# A nanobody against a tail assembly chaperone

The target, a tail assembly chaperone or one domain of it: MQSLNFKTPLKTYAINNDESTVIKINTTDYSLVERINKLTERTEALVQKYKNMKPEDVTFEIFLDVDKEIRKEIDYVLGAGVSQGAFGDVNCLSICDDGSMIFENFLNCVVPVIVSDIENAHAQQSKHIEKYLNQAKRLAK

The starting nanobody: QVQLVESGGALVQPGGSLRLSCAASGFTVRFHHMRWYRQAPGKEREWVAGMGLLLKSDSYEDSVKGRFTISRDDARNTVYLQMNSLKPEDTAVYYCNVQRRGDYWGQGTQVTVSS

Co-folded model of the target and the binder:
């Protein structure tokens, strides 16, 4: 069987070296940076609301509901199944050894890498377009 | 192209204050781990402060805790280091750093604390 291969702007990231859990990003889609920005803002707002509650008002139901909302936001922006692959059955507000919540560590790891790759792809595209525009100007003389 | 340009270094008396700026281009500071380092003459470059990315608090080297504050202005794509209660041992060249797929550094700005 012959494989036909070509270069694409699609980039795949494995989570915690688990190839069954991947994030697939079109690195030329700069609108994704704005969606990632909104993801970080919404998750921060959800956690601040949770942290501002009195301890007696924090129920298991609220803890589960916030987890579901954060997972929904992650999956909407980064892809279906991403939060399940990253967190499994563990509530993503659970505290890691460093005092951070699991979802914080996930986003602090993932966001800079993905945004960096989108920024780099955009810079390369702008350079490529500028090259063609300069060639077109020379030919128009 | 990623570029970091520090400014605001000056000669200041002990107990004084300075604010350093790091203007960034080629990337968005909001989404990246921005850090300040310093290097005194004859010494190795040492970490001073790191920007919290999401909810995690900003972090500081022990000798500057309570005196230095890292912050950012997303509209200007600029990171700051507010330095208060300056001591002669704070004298160094201060460097802005970002880690993306490698380390990027600015040219540095000289801070001198002397009476």
């Amino acid at each position: 069987m012959q494989s036909l291969n070509f270069k694409t702007p699609l980039k795949t990231y494995a989570i915690n070296n688990d190839e069954s859990t991947v994030i697939k990003i079109n690195t030329t889609d700069y609108s994704l940076v704005e969606r990632i920005n909104k993801l970080t803002e919404r998750t921060e707002a959800l956690v601040q609301k949770y942290k501002n509650m009195k301890p007696e008002d924090v129920t298991f139901e609220i803890f589960l509901d916030v987890d579901k909302e954060i997972r929904k936001e992650i999956d909407y922006v980064l892809g279906a199944g991403v939060s399940q692959g990253a967190f499994g059955d563990v509530n993503c507000l659970s505290i890691c050894d460093d005092g951070s919540m699991i979802f914080e560590n996930f986003l602090n790891c993932v966001v800079p890498v993905i945004v960096s790759d989108i920024e780099n792809a955009h810079a390369q595209q702008s350079k490529h377009i500028e090259k063609y525009l300069n060639q077109a100007k020379r030919l128009a003389k | 192209q990623v570029q970091l340009v520090e400014s605001g270094g000056a000669l200041v008396q002990p107990g004084g204050s300075l604010r350093l700026s790091c203007a960034a281009s080629g990337f968005t500071v909001r989404f990246h781990h921005m850090r300040w380092y310093r290097q005194a003459p004859g010494k190795e470059r040492e970490w001073v402060a790191g920007m919290g990315l999401l909810l995690k608090s900003d972090s500081y080297e022990d000798s500057v805790k309570g005196r230095f504050t890292i912050s950012r202005d997303d509209a200007r794509n600029t990171v700051y280091l507010q330095m208060n209660s300056l001591k002669p041992e704070d004298t160094a060249v201060y460097y802005c750093n970002v880690q993306r797929r490698g380390d990027y550094w600015g040219q540095g700005t000289q801070v001198t604390v002397s009476s």

The site is almost entirely helical. It spans target residues V33 to K51 and S100 to N120, mixing nonpolar side chains such as L107, V111, P112 and V115 with polar ones such as E44, N108 and E119. Nanobody numbering is sequential along the chain. All structures and outcomes here are computed by a prediction model, and real binding may differ.

## 1. Positions 53 and 54

Changing L to Q at position 53 and L to S at position 54 leaves the mutant far behind the starting design in the prediction. In the binder's CDR2, L53 rests against target N108 and P112, and L54 against target T40, E44 and L107. The polar replacements cannot be placed reliably on the target. Lost nonpolar surface is a likely cause, though neither mutation is isolated.

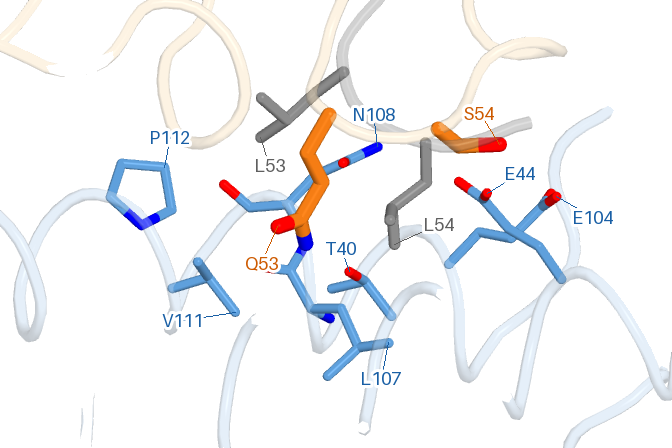
Binder L53Q and L54S near target T40, E44, L107, N108 and P112, with old side chains gray, new ones orange and target residues blue. In every panel, a dashed line is a polar contact in that particular model; the description keeps to bonds found in a majority of the models.

## 2. Positions 32 and 57

With H to Y at position 32 and S to N at position 57, the mutant ranks better and becomes the running best. In CDR1, H32 contacts target P112 and S116 and hydrogen-bonds to E119. Tyrosine keeps these interactions, adds contact with target V115 and hydrogen-bonds to the S116 backbone. Neither residue at binder position 57 engages the target steadily, so the larger ring is the likelier source of the gain.

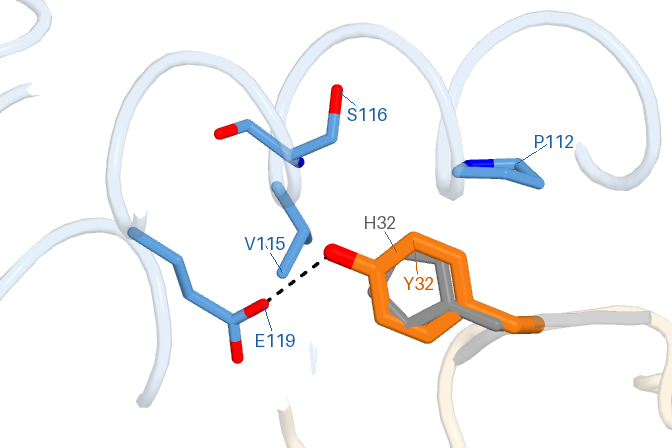
Binder H32Y with target P112, V115, S116 and E119.

## 3. Positions 32, 33 and 54

The combination of Y to N at position 32, H to Y at position 33 and L to T at position 54 is far inferior by the score. It removes the Y32 ring, replaces a histidine that hydrogen-bonds to the target's N108 backbone, and shortens the leucine lying against target T40, E44, E104 and L107. The modelled complex is too uncertain to separate these effects.

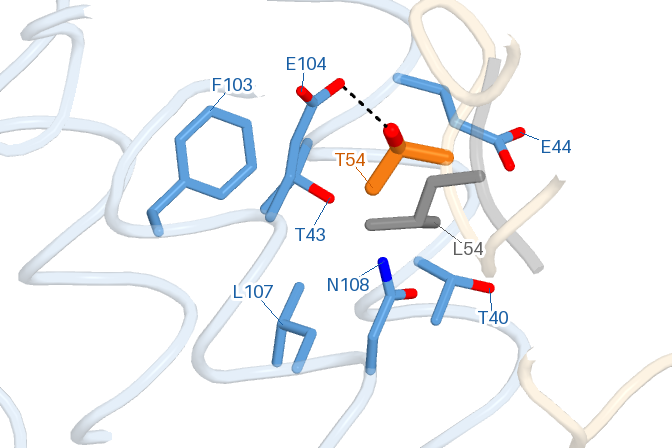
Binder L54T with target T40, E44, E104 and L107.

## 4. Positions 30, 33 and 102

Together, R to K at position 30, H to P at position 33 and G to S at position 102 come out ahead in the prediction, and all are carried forward. Binder K30 keeps arginine's hydrogen bond to target N37 but loses the one to T40. P33 gives up histidine's hydrogen bond and sets its compact ring against target N108 and P112. S102, in CDR3, has no lasting contact, like the glycine before it.

Nearby, binder L53 gains a backbone hydrogen bond to target N108, L54 reaches target F103, and N57 hydrogen-bonds to target S100. Binder L55 loses target V47, and R100 its bond to target N120. Proline may help the loops settle, but the credit belongs to the set.

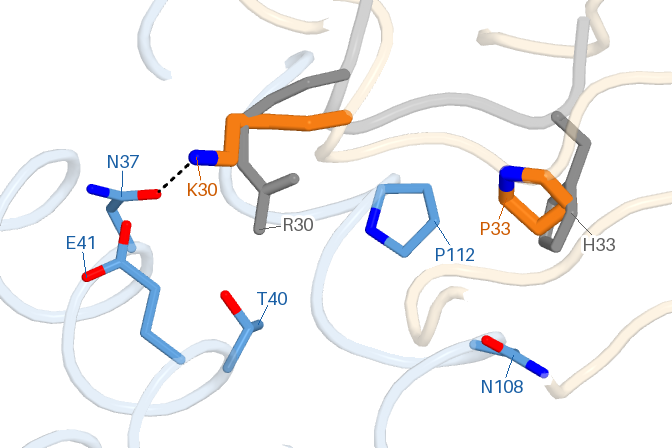
Binder R30K and H33P with target N37, T40, N108 and P112.

## 5. Positions 31 and 54

The mutant with F to W at position 31 and L to F at position 54 ranks far worse. Binder F31 fits among target V33, I36, N37, V111 and V115, while L54 meets target T40, E44, F103 and E104. Both replacements are hydrophobic, yet no dependable binding geometry emerges, suggesting that at least one is too bulky.

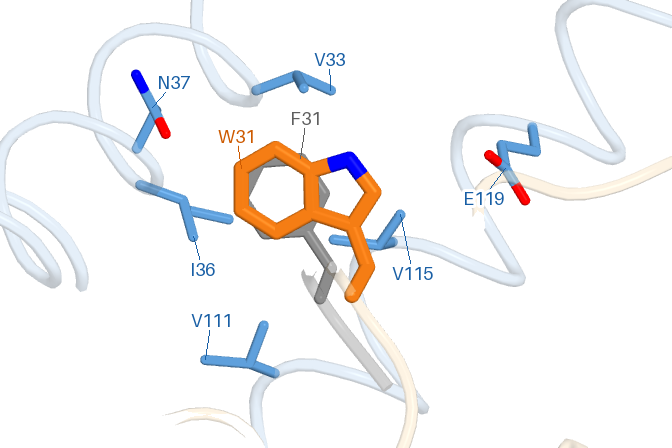
Binder F31W with target V33, I36, N37, V111 and V115.

## 6. Positions 33 and 54

Substituting P to L at position 33 and L to K at position 54 is expected to reduce affinity sharply. Binder L33 does not hold proline's contacts with target N108 and P112. K54 only grazes target E41, abandoning the leucine's patch despite the acidic residues there. Backbone hydrogen bonds from binder L53 and L55 also disappear, as does the contact of Y32 with target V115. Opposite charge seems a poor substitute for fit.

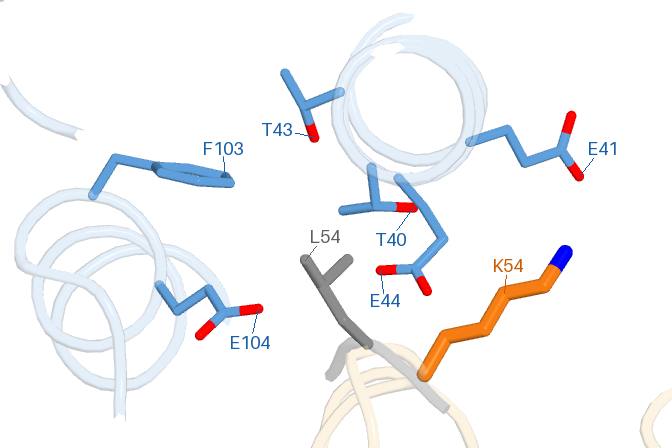
Binder L54K with target T40, E41, E44, F103 and E104.

## 7. Position 53

L to I at position 53 ranks about level with the running best, so leucine stays. Isoleucine touches target N108 less but preserves the backbone hydrogen bond to it, along with the contacts to target L107 and V111. This nonpolar patch appears to accept either branching pattern.

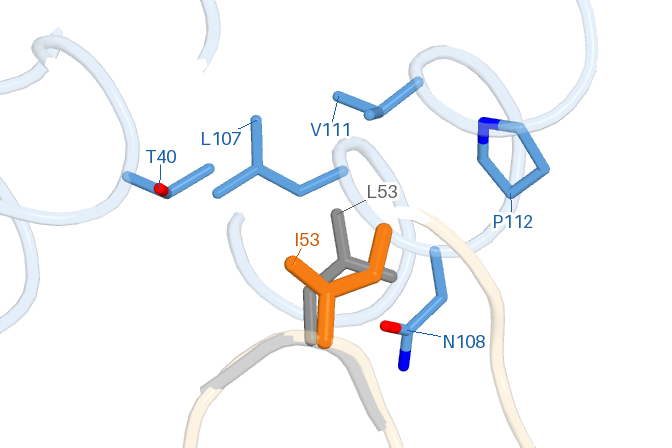
Binder L53I with target L107, N108 and V111.

## 8. Position 32

On its own, Y to R at position 32 falls far behind in the prediction. Arginine could in principle pair with target E119, but the mutant finds no convincing position on the target. Tyrosine covers target P112, V115 and S116 while also making hydrogen bonds, a combination that a flexible, charged chain probably cannot reproduce.

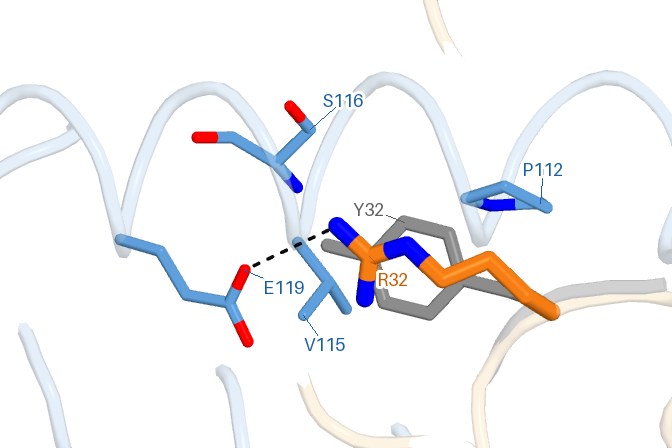
Binder Y32R with target P112, V115, S116 and E119.

## 9. Positions 54 and 100

Pairing L to A at position 54 with R to K at position 100 gives a mutant that ranks far worse. Alanine strips away most of the side chain that meets target T40, E44, F103 and E104. Lysine keeps the charge of the CDR3 arginine, which touches target S116 and forms a salt bridge with E119. The mutant's placement is unreliable, and the greater chemical change at 54 is the more plausible cause.

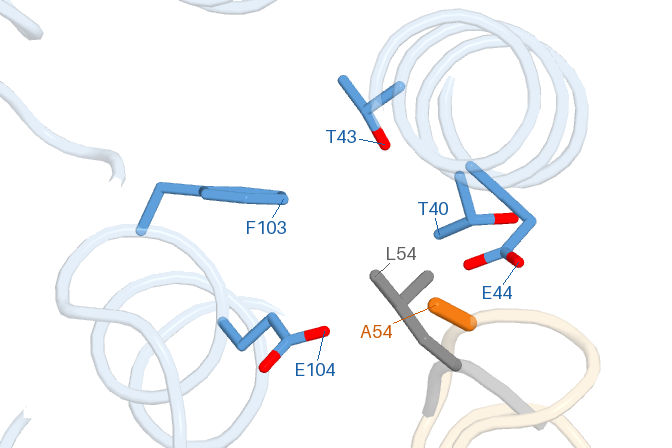
Binder L54A with target T40, E44, F103 and E104.

## 10. Position 52

G to Y at position 52 is markedly inferior by the score. Like glycine, tyrosine only brushes target N108. Binder L55 gains contact with target E104, but F31 loses target I36, L54 loses target E44, and L53 loses its backbone hydrogen bond to N108. The ring seems to displace its neighbours while contributing little itself.

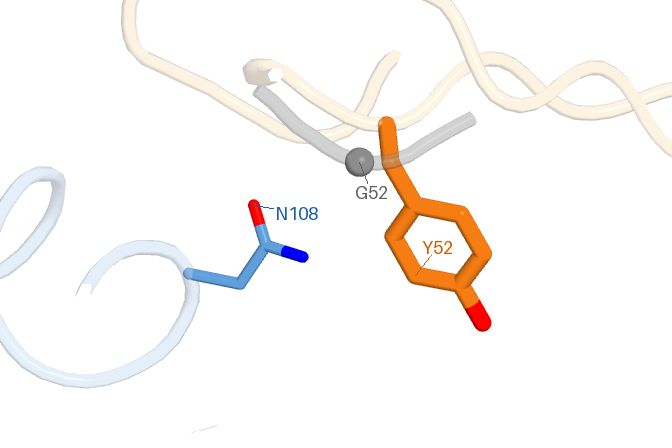
Binder G52Y with target N108.

## 11. Positions 27 and 52

When F to L at position 27 accompanies G to Y at position 52, the mutant ranks far below the running best. Either CDR1 residue at 27 scarcely reaches target E119. Binder Y52 now leans on target N108, and R100 gains hydrogen bonds to target S116 and N120. However, binder Y32 loses target V115, and L54 and L55 lose interactions with target E44. Since Y52 alone brings a large drop, it could account for this one.

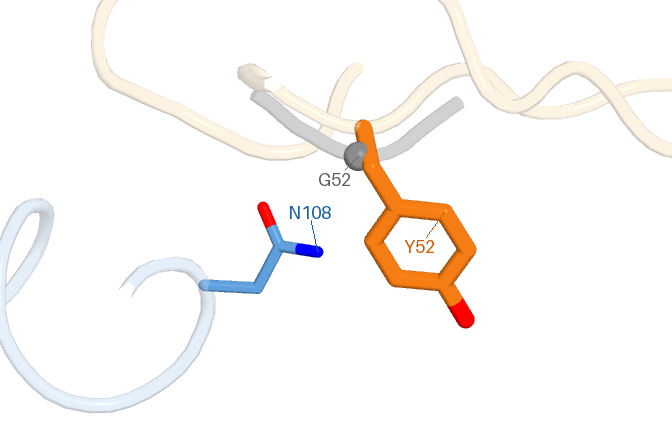
Binder G52Y with target N108.

## 12. Positions 55 and 100

L to I at position 55 with R to K at position 100 leaves predicted affinity essentially unchanged, and neither is kept. Binder I55 retains the backbone hydrogen bond to target E44 with less packing. K100 loses the salt bridge to target E119 and just skims S116. That bridge therefore looks dispensable, which points further toward the alanine at 54 in mutant 9.

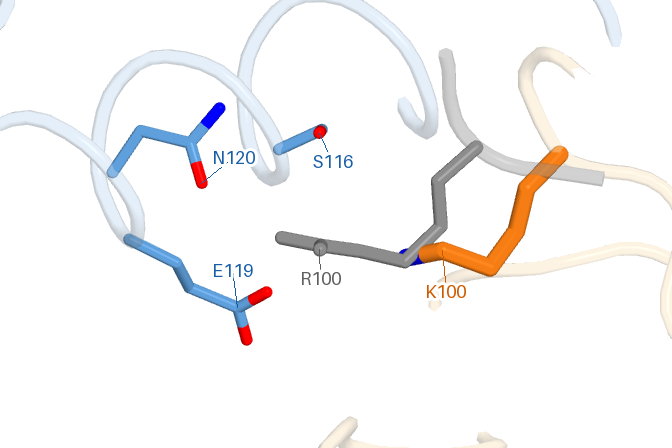
Binder R100K with target S116, E119 and N120.

## 13. Positions 28 and 32

A large drop in rank follows T to P at position 28 with Y to T at position 32. Proline constrains CDR1 where the binder's backbone hydrogen-bonds to target E119, and threonine is too short to span the tyrosine's patch. The model cannot dock the mutant with confidence. The result fits the other replacements of Y32, although proline may share the blame.

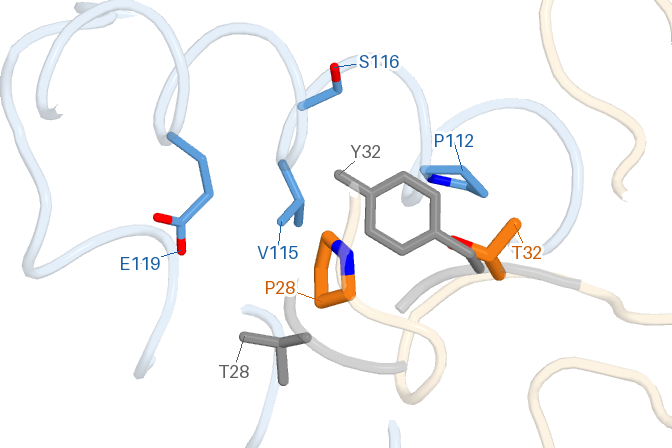
Binder T28P and Y32T with target P112, V115, S116 and E119.

## 14. Position 56

K to S at position 56 is expected to enhance affinity, and the mutant becomes the running best. The CDR2 lysine lies against target Q48, whereas serine hydrogen-bonds to target E44, including a backbone bond. Binder L54 loses contact with target T40, and a close approach of like charges between binder R101 and target K11 disappears. A short hydroxyl side chain apparently suits E44 better than a long positive one.

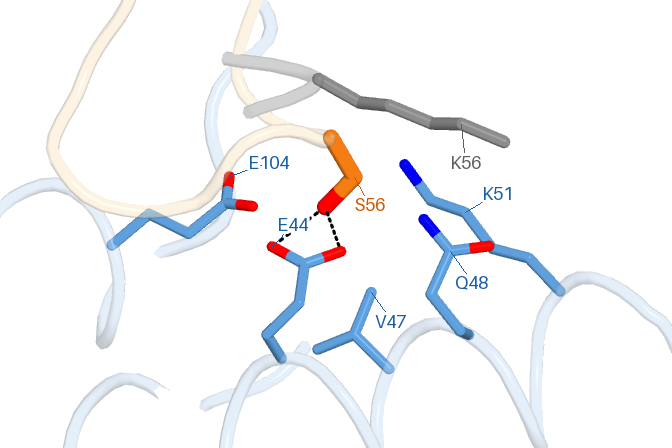
Binder K56S with target E44 and Q48.

## 15. Position 33

P to M at position 33 comes out behind in the prediction. Methionine keeps contact with target N108 but loses P112. Binder L53 picks up P112, and T28 and Y32 gain interactions with target E119, without compensating. As with leucine here, a flexible chain seems to fit less well than proline's ring.

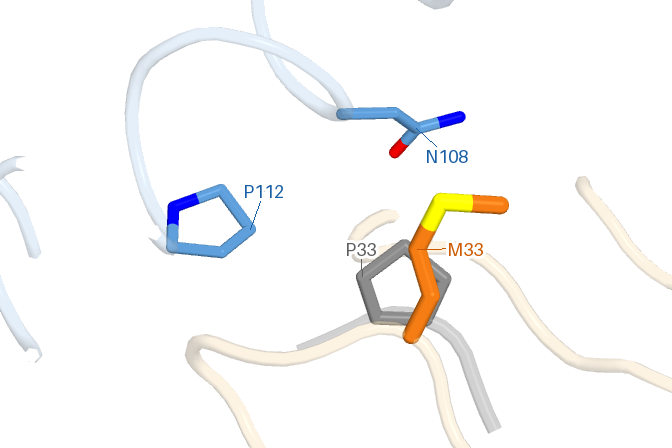
Binder P33M with target N108 and P112.

## What the target favors

The overall best is mutant 14, which ranks far above the start and has a confidently predicted interface. It carries R to K at position 30, H to Y at 32, H to P at 33, K to S at 56, S to N at 57 and G to S at 102.

Its sequence: QVQLVESGGALVQPGGSLRLSCAASGFTVKFYPMRWYRQAPGKEREWVAGMGLLLSNDSYEDSVKGRFTISRDDARNTVYLQMNSLKPEDTAVYYCNVQRRSDYWGQGTQVTVSS

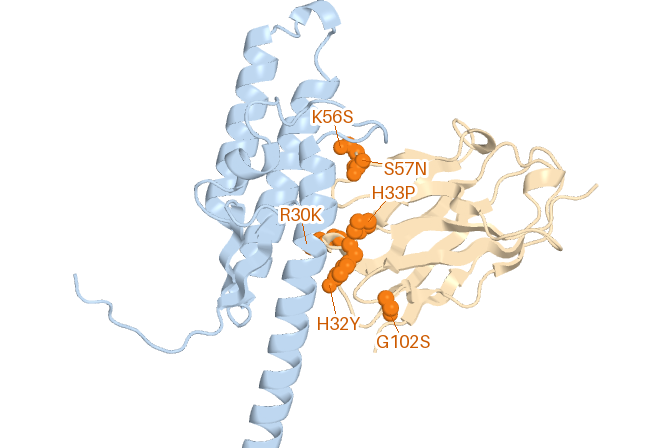
The final complex, with the target pale blue, the binder pale orange and side chains that differ from the start as orange spheres.

The predictions favor an interface carried by CDR1 and CDR2. In CDR1, binder F31 fills the largely nonpolar patch around target V33, I36 and V111. Y32 supplies a ring against target P112 and V115, with hydrogen bonds to S116 and E119, and compact P33 sits by target N108 and P112.

In CDR2, the model prefers glycine to a bulky ring at 52, leucine or isoleucine at 53 against target L107 and V111, and leucine at 54 by target E44 and F103. Every mutant altered at 54 ranks far worse, though each carries other mutations too. Small polar residues complete the edge, with binder S56 bonding to target E44 and N57 to target S100 and N108.

Positions 55 and 100 appear to tolerate conservative swaps. The predictions argue against removing the ring at 32, putting long chains at 33, crowding 31 or 52, and trading close nonpolar fit for a charge that merely looks complementary.